Editing a minibinder against a bacterial SMC domain protein

The target, a bacterial SMC domain protein (possibly just one domain of it): MNDSSKNQLSKVMIKGFKSIEKCELELTSLNVFIGCNGSGKSNFINFFQMVRQILAKNFQSYVSKQGGPDALLYFGRKRTRQLQAEISFINSGYCFALEPTHDNRMMFTNESYCNDSDSHCIAKGHFESKVPTGIKTPIDPLIVSEIKK

The starting minibinder, 94 residues long: EQSMDLPVPDGGEIVRVTVEPLPEPNRVRVTTVVFEDGVEIERFVDELEIGDEEHLLYYPVDFKSSFAAMRRANFKLGDLDLDVEVMVLPNANN

Here is the predicted structure of the unmutated complex.
């Protein structure tokens, strides 16, 4: 792996999440998200909140607080079977797919490190992220300190 | 107008986002300023029409810090009720 260049966050793909059927976002070192509060349309802000809960190993609590899988899936589970995301850096990436279960949870059907040409499976069939904590990972830039008001 | 500061750990950097209403309905000016040790080093100005959709403003800034940081606030500007999130994502090679 050649690391002589910056490995900055460059792109996010989101599919099947809340009001997003599919979108791709380009990001940089400084990003400002702004939208109308209470519209039900603040999906980008909510997506990154979900990712933070996933990486903090609090995902099932998050799903329950949101009202279950139907609250997270584009038009509910009858319309949307899978929530997908890909978060790309120049040299690495983080990808996952989530599906609802009969007991009203969201299961990772895939969680992987990925790049343009490769995918390295972290796990499948689990309910909390298997990304290691306390050690260096390809997605360390996603581990974000939240500053309270 | 309302403002939010995001201190970026260990780099001496602060990002300030200010949102002010414009005379036209549902229009705002967003000013994003980066300070390094109290000195303004970058300034970005954008005008937005606020509707049902979220907006993403993104800027290439060379932060000294290697830490990611995020802050979220609710801004109330007359009839507008806005969610604002500022996110700093450092270069992973530093």

The site centres on a target strand running from Leu30 to Cys36. Two binder strands flank it, one pairing through the backbones of His55, Leu57 and Tyr59, the other through Asp83, Glu85 and Met87. Binder side chains also reach a target helix bearing Ile45, Phe48 and Arg52, while outlying contacts extend to both ends of the target chain.

All structures and binding changes here are computed, not measured. Each candidate edits the binder and is compared with the baseline, the best design so far.

Q: Would Leu6→Met count as an affinity-maturing edit?

A: No, predicted affinity stays flat. Leu6, in the binder's first strand, rests against target Ile147, which methionine only grazes. Loosening this hydrophobic contact has little effect, suggesting that it is peripheral. Leucine stays.

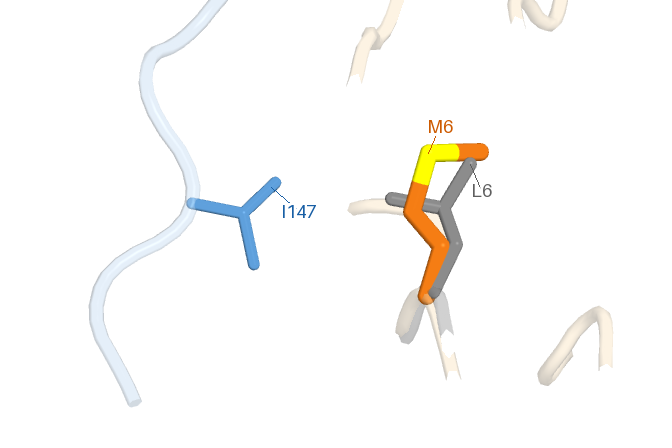
Leu6→Met beside target Ile147, with the old side chain in gray, the new one in orange and the target in blue. Here and below, any dashes link polar atoms that lie close in one sampled model; the text counts only contacts that most of the models share.

Q: What's the binding verdict on His55→Ser?

A: Indifferent: no real change is predicted. Either residue at this binder strand position makes a backbone hydrogen bond with target Ile34. That bond needs no histidine ring, which probably explains why the smaller serine is tolerated. The edit is not kept.

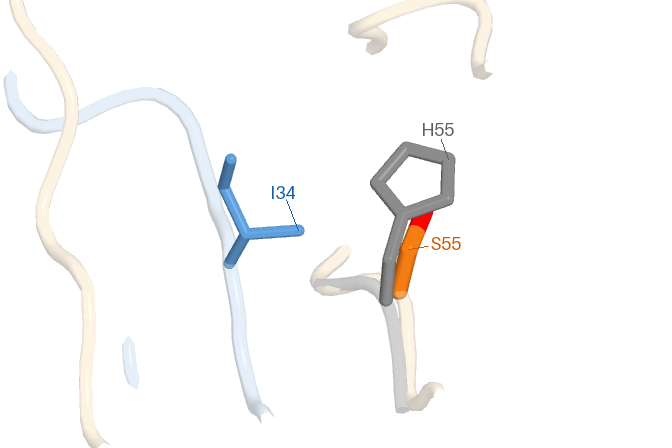
His55→Ser, shown with target Ile34.

Q: What happens to binding with Pro7→Gln and Met87→Leu together?

A: Modelled binding stays put. In the binder's first strand, Gln7 gives up proline's contact with target Ile147. Leu87 preserves methionine's strand pairing with target Asn31 and its hydrophobic fit against target Phe33 and Phe48, and its backbone bonds further to Asn31. The edits may each be neutral or may offset one another. Neither is carried forward.

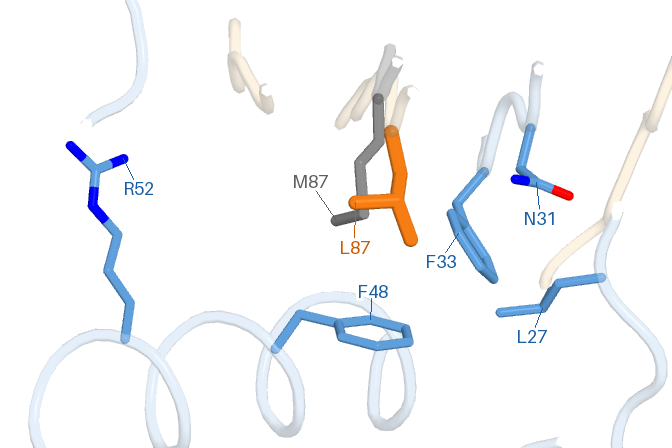
Met87→Leu among target Leu27, Asn31, Phe33, Phe48 and Arg52.

Q: Does Pro60→Phe mature affinity?

A: No, computed affinity is about the same. Pro60, in a binder loop, skims target Thr28 and Ser29, whereas phenylalanine settles against Thr28. A small polar residue may offer an aromatic ring little to bury, and elsewhere some contacts with the target's C-terminal stretch disappear. The baseline stands.

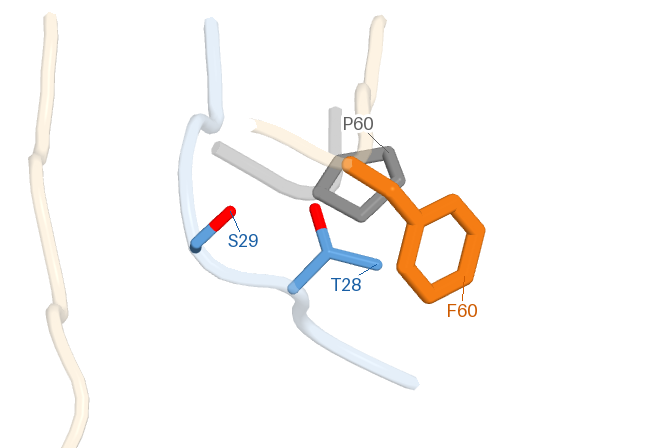
Pro60→Phe next to target Thr28 and Ser29.

Q: What's the verdict on His55→Lys combined with Ala92→Arg?

A: Indifferent, with no real shift in predicted binding. Lys55 keeps the backbone bond to target Ile34, as serine does, so the side chain here again seems unimportant. In the binder's tail, Ala92 lies against target Pro141, but the long, charged arginine finds no lasting partner. Both edits are dropped.

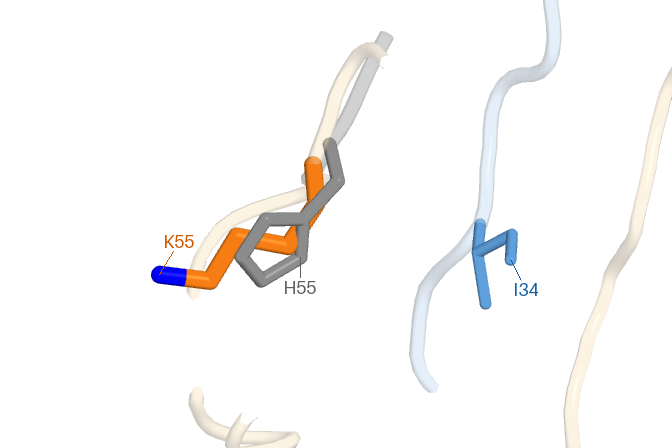
His55→Lys, shown with target Ile34.

Q: What happens to binding after Asn93→Lys?

A: It is expected to stay put. Asn93, also in the binder's tail, hydrogen bonds to the backbone of target Asp3 and Ser5 and leans on target Ser5 and Lys6. Lysine retains only a glancing touch with Ser5. Bonds between chain ends may be worth little because such regions are often mobile and exposed to water. Asparagine remains.

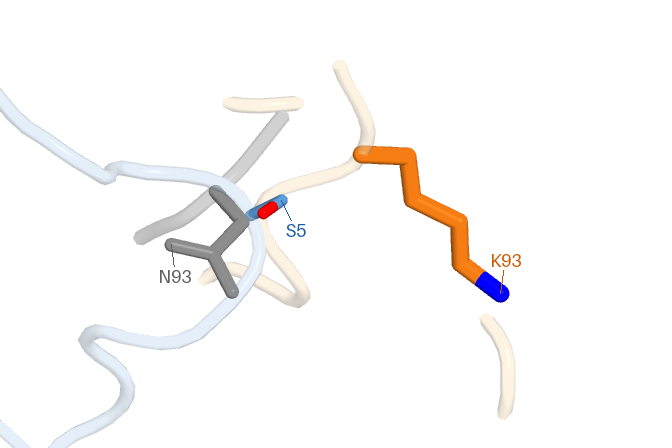
Asn93→Lys near target Ser5, with the old binder overlaid on the new pose.

Q: Is Asn74→His an affinity-maturing edit?

A: No, modelled affinity holds level. From this binder strand position, asparagine and histidine both just brush target Asn37. Trading one polar group for another creates no new contact, and the baseline is unchanged.

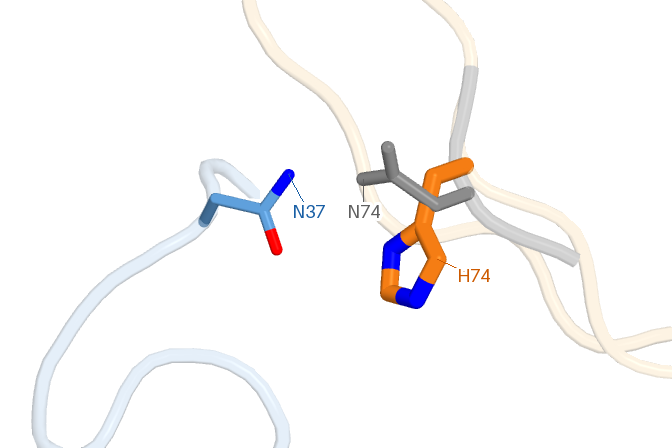
Asn74→His beside target Asn37.

Q: What's the binding verdict on Tyr58→Gln?

A: Favorable: stronger binding is predicted. Tyr58 sits in one of the binder's pairing strands, resting on target Thr28. Glutamine keeps that contact and adds hydrogen bonds to target Asn31 and the backbone of target Glu26. Its flexible amide can both donate and accept, which plausibly suits this polar patch better than a bulky ring does.

Other contacts shift too, including a new salt bridge from binder Glu53 to target Lys41. Gln58 joins the baseline.

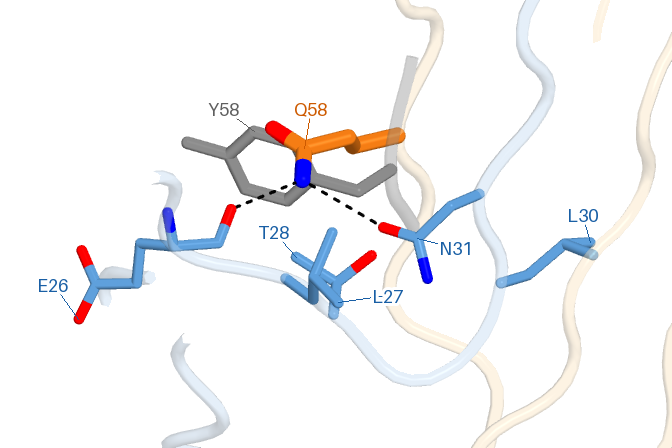
Tyr58→Gln with target Glu26, Leu27, Thr28, Leu30 and Asn31.

Q: How does binding respond to Ile50→Gln?

A: Computed binding stays where it is. Ile50, in a binder loop, hardly reaches target Ile34 and Cys36, while glutamine fits against target Gly35 and Cys36. Meanwhile binder Glu53 loses its salt bridge and binder Asp10 gains one with target Lys136. These exchanges may roughly balance. The edit is left behind.

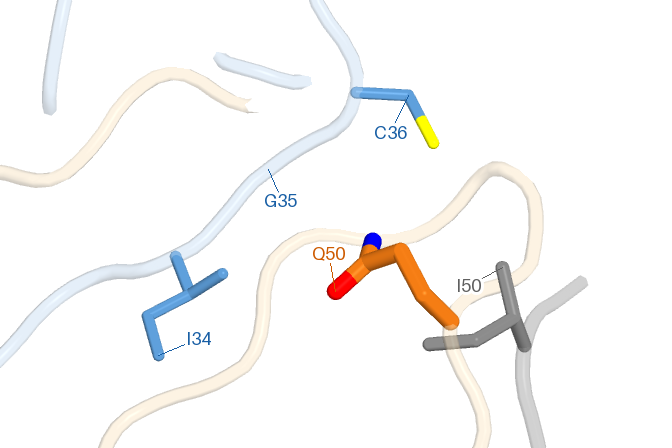
Ile50→Gln near target Ile34, Gly35 and Cys36.

Q: Would Glu85→Leu count as affinity maturation?

A: Yes, it matures predicted affinity. Glu85, in the binder's other pairing strand, lies against target Phe33 and Ile45 and forms a salt bridge with target Arg52. Leucine gives up the bridge, preserves those hydrophobic contacts and the backbone bond to Phe33, and also reaches target Phe48.

The likely lesson is that a charge is costly to bury among nonpolar groups, even with a partner nearby. Leu85 is carried forward alongside Gln58.

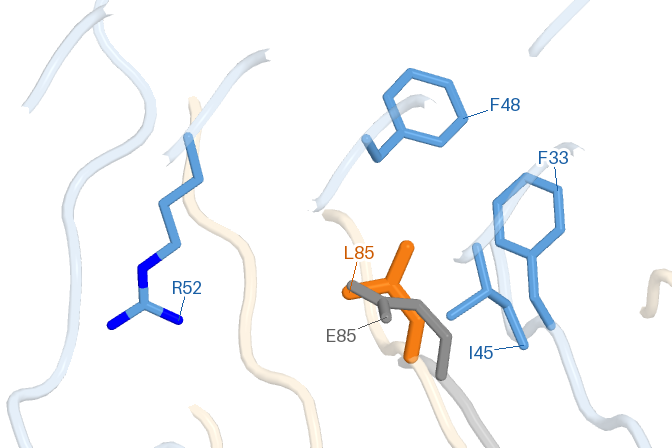
Glu85→Leu among target Phe33, Ile45, Phe48 and Arg52.

Q: What's the verdict on Leu6→Tyr plus Arg71→Lys?

A: Indifferent: modelled binding is much the same. In this baseline binder Leu6 has no consistent target contact, and tyrosine finds none either. On another binder strand, Arg71 grazes target Val144, while lysine keeps the positive charge and grazes target Glu146. Both positions appear marginal, and neither edit is kept.

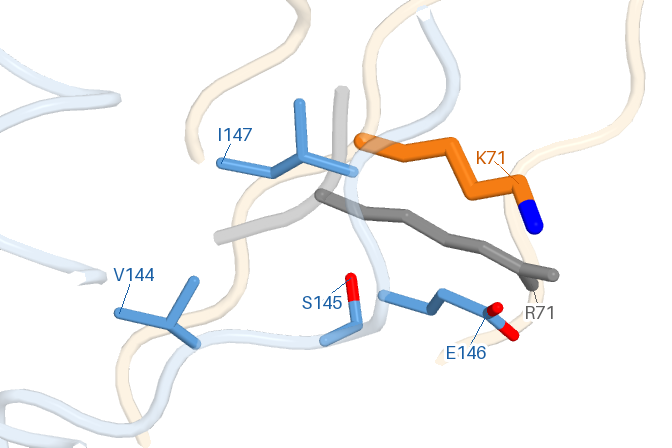
Arg71→Lys alongside target Val144, Ser145, Glu146 and Ile147.

Q: What happens to binding with Arg72→Ala and Leu82→His together?

A: Predicted binding decreases. Both are binder strand positions. Arg72 lies against target Ile45, whereas alanine only skims target Glu146, Ile147 and Lys148. Leu82 lightly touches the target from Ile34 to Asn37, and histidine presses closer to Ile34, Gly35 and Cys36.

The cost could come from the lost helix contact or from a polar ring crowding the target strand; this pair alone cannot say which. The baseline stands.

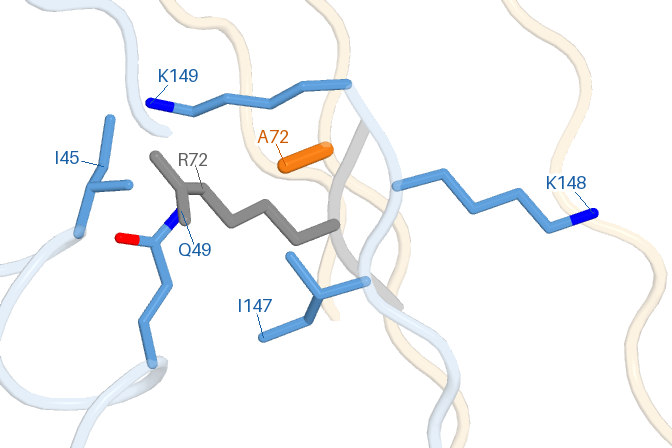
Arg72→Ala with target Ile45, Gln49, Ile147, Lys148 and Lys149.

Q: Does Arg72→Ala on its own mature affinity?

A: No, predicted affinity stays flat. Alanine again loses target Ile45, but here it nestles against target Ile147 and pairs its backbone with target Lys148. Since the arginine seems dispensable, the previous decline probably comes from Leu82→His, alone or in combination with the alanine. The baseline keeps Arg72.

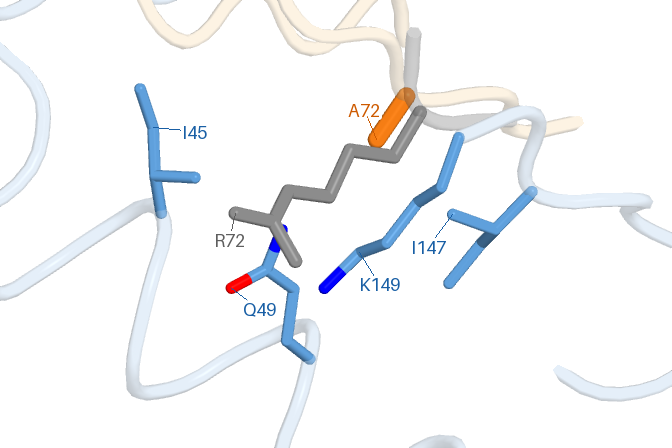
Arg72→Ala with target Ile45, Gln49, Ile147 and Lys149.

Q: What's the binding verdict on Pro9→Trp?

A: Indifferent: no real change is computed. Pro9, in a binder loop, touches target Leu142, and tryptophan, for all its size, finds no stable contact. Binder Leu85 also slips off target Phe48, while binder Leu89 picks up target Leu9. The contacts do not readily explain the even result. Proline stays.

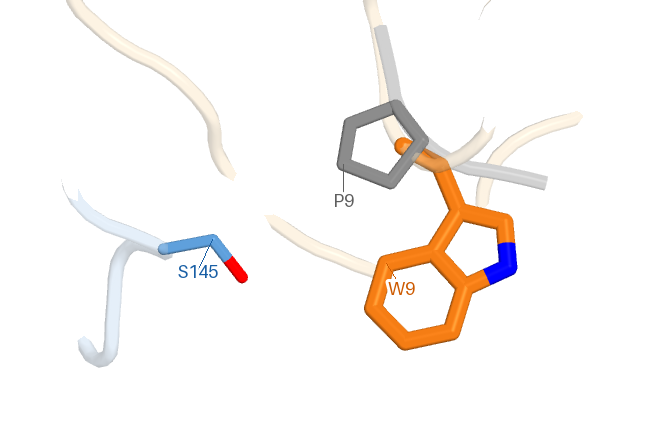
Pro9→Trp and target Ser145, with the old binder overlaid on the new pose.

Q: What happens to binding with Met87→Gln and Ala92→Pro together?

A: Predicted binding increases. Gln87 keeps the strand pairing with target Asn31 and trades methionine's contact with target Phe48 for a side-chain hydrogen bond to Asn31. In the binder's tail, Ala92 now rests on target Ile90; proline holds that contact and adds target Leu9. Binder Pro90 also comes to lie against target Pro141.

An amide partner for target Asn31 and a stiffer tail are both plausible explanations, but neither edit is tested alone, so the credit belongs to the pair. Both are kept.

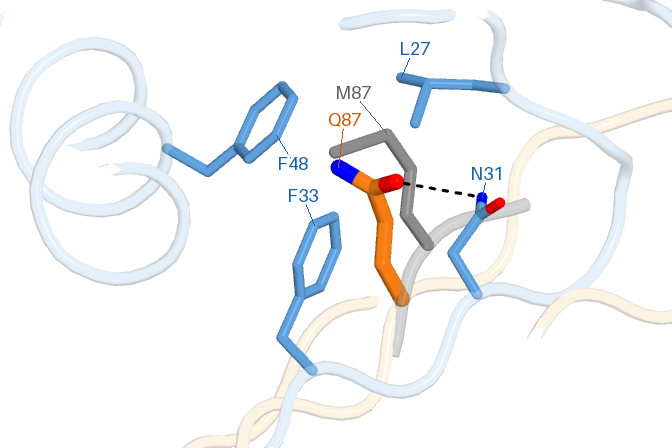
Met87→Gln among target Leu27, Asn31, Phe33 and Phe48.

The best design overall carries Tyr58→Gln, Glu85→Leu, Met87→Gln and Ala92→Pro. It is predicted to bind far better than the starting design, and its interface is modelled with confidence.

Its sequence: EQSMDLPVPDGGEIVRVTVEPLPEPNRVRVTTVVFEDGVEIERFVDELEIGDEEHLLQYPVDFKSSFAAMRRANFKLGDLDLDVLVQVLPNPNN

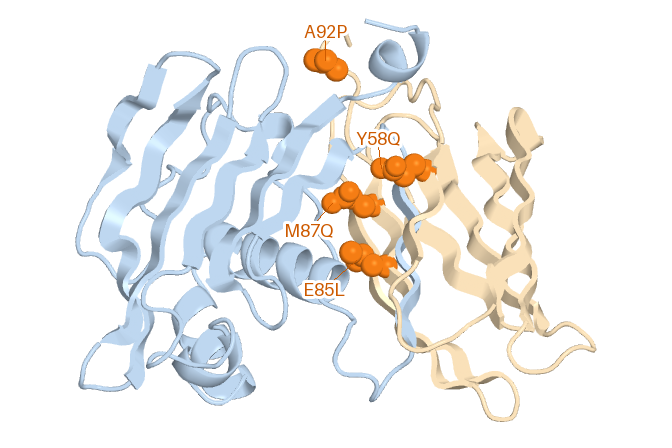
The whole final complex, with the target in pale blue, the binder in pale orange and the side chains that differ from the start as orange spheres.

For this target, the predictions favor a binder that pairs along both edges of the target's Leu30 to Cys36 strand, using the backbones of binder positions 55, 57 and 59 on one side and 83, 85 and 87 on the other. Binder Val15, Val17, Val30, Leu56 and Val84 cover that strand's hydrophobic side chains, and binder Glu54 bonds to the backbone at the start of the target helix. These side chains are never edited, so their value is inferred from contacts alone.

The clearest preferences are a hydrophobic leucine at binder position 85, facing target Phe33, Ile45 and Phe48, and a hydrogen-bonding glutamine at 58, facing target Glu26 and Asn31. Glutamine at 87 and proline at 92 are favored as a pair.

The predictions argue against leaving glutamate at binder position 85 or tyrosine at 58, and against histidine at 82, at least alongside Ala72. They offer no reward for the large aromatic residues tried at binder positions 6, 9 and 60, or for the swaps at 55, where the backbone appears to do the work.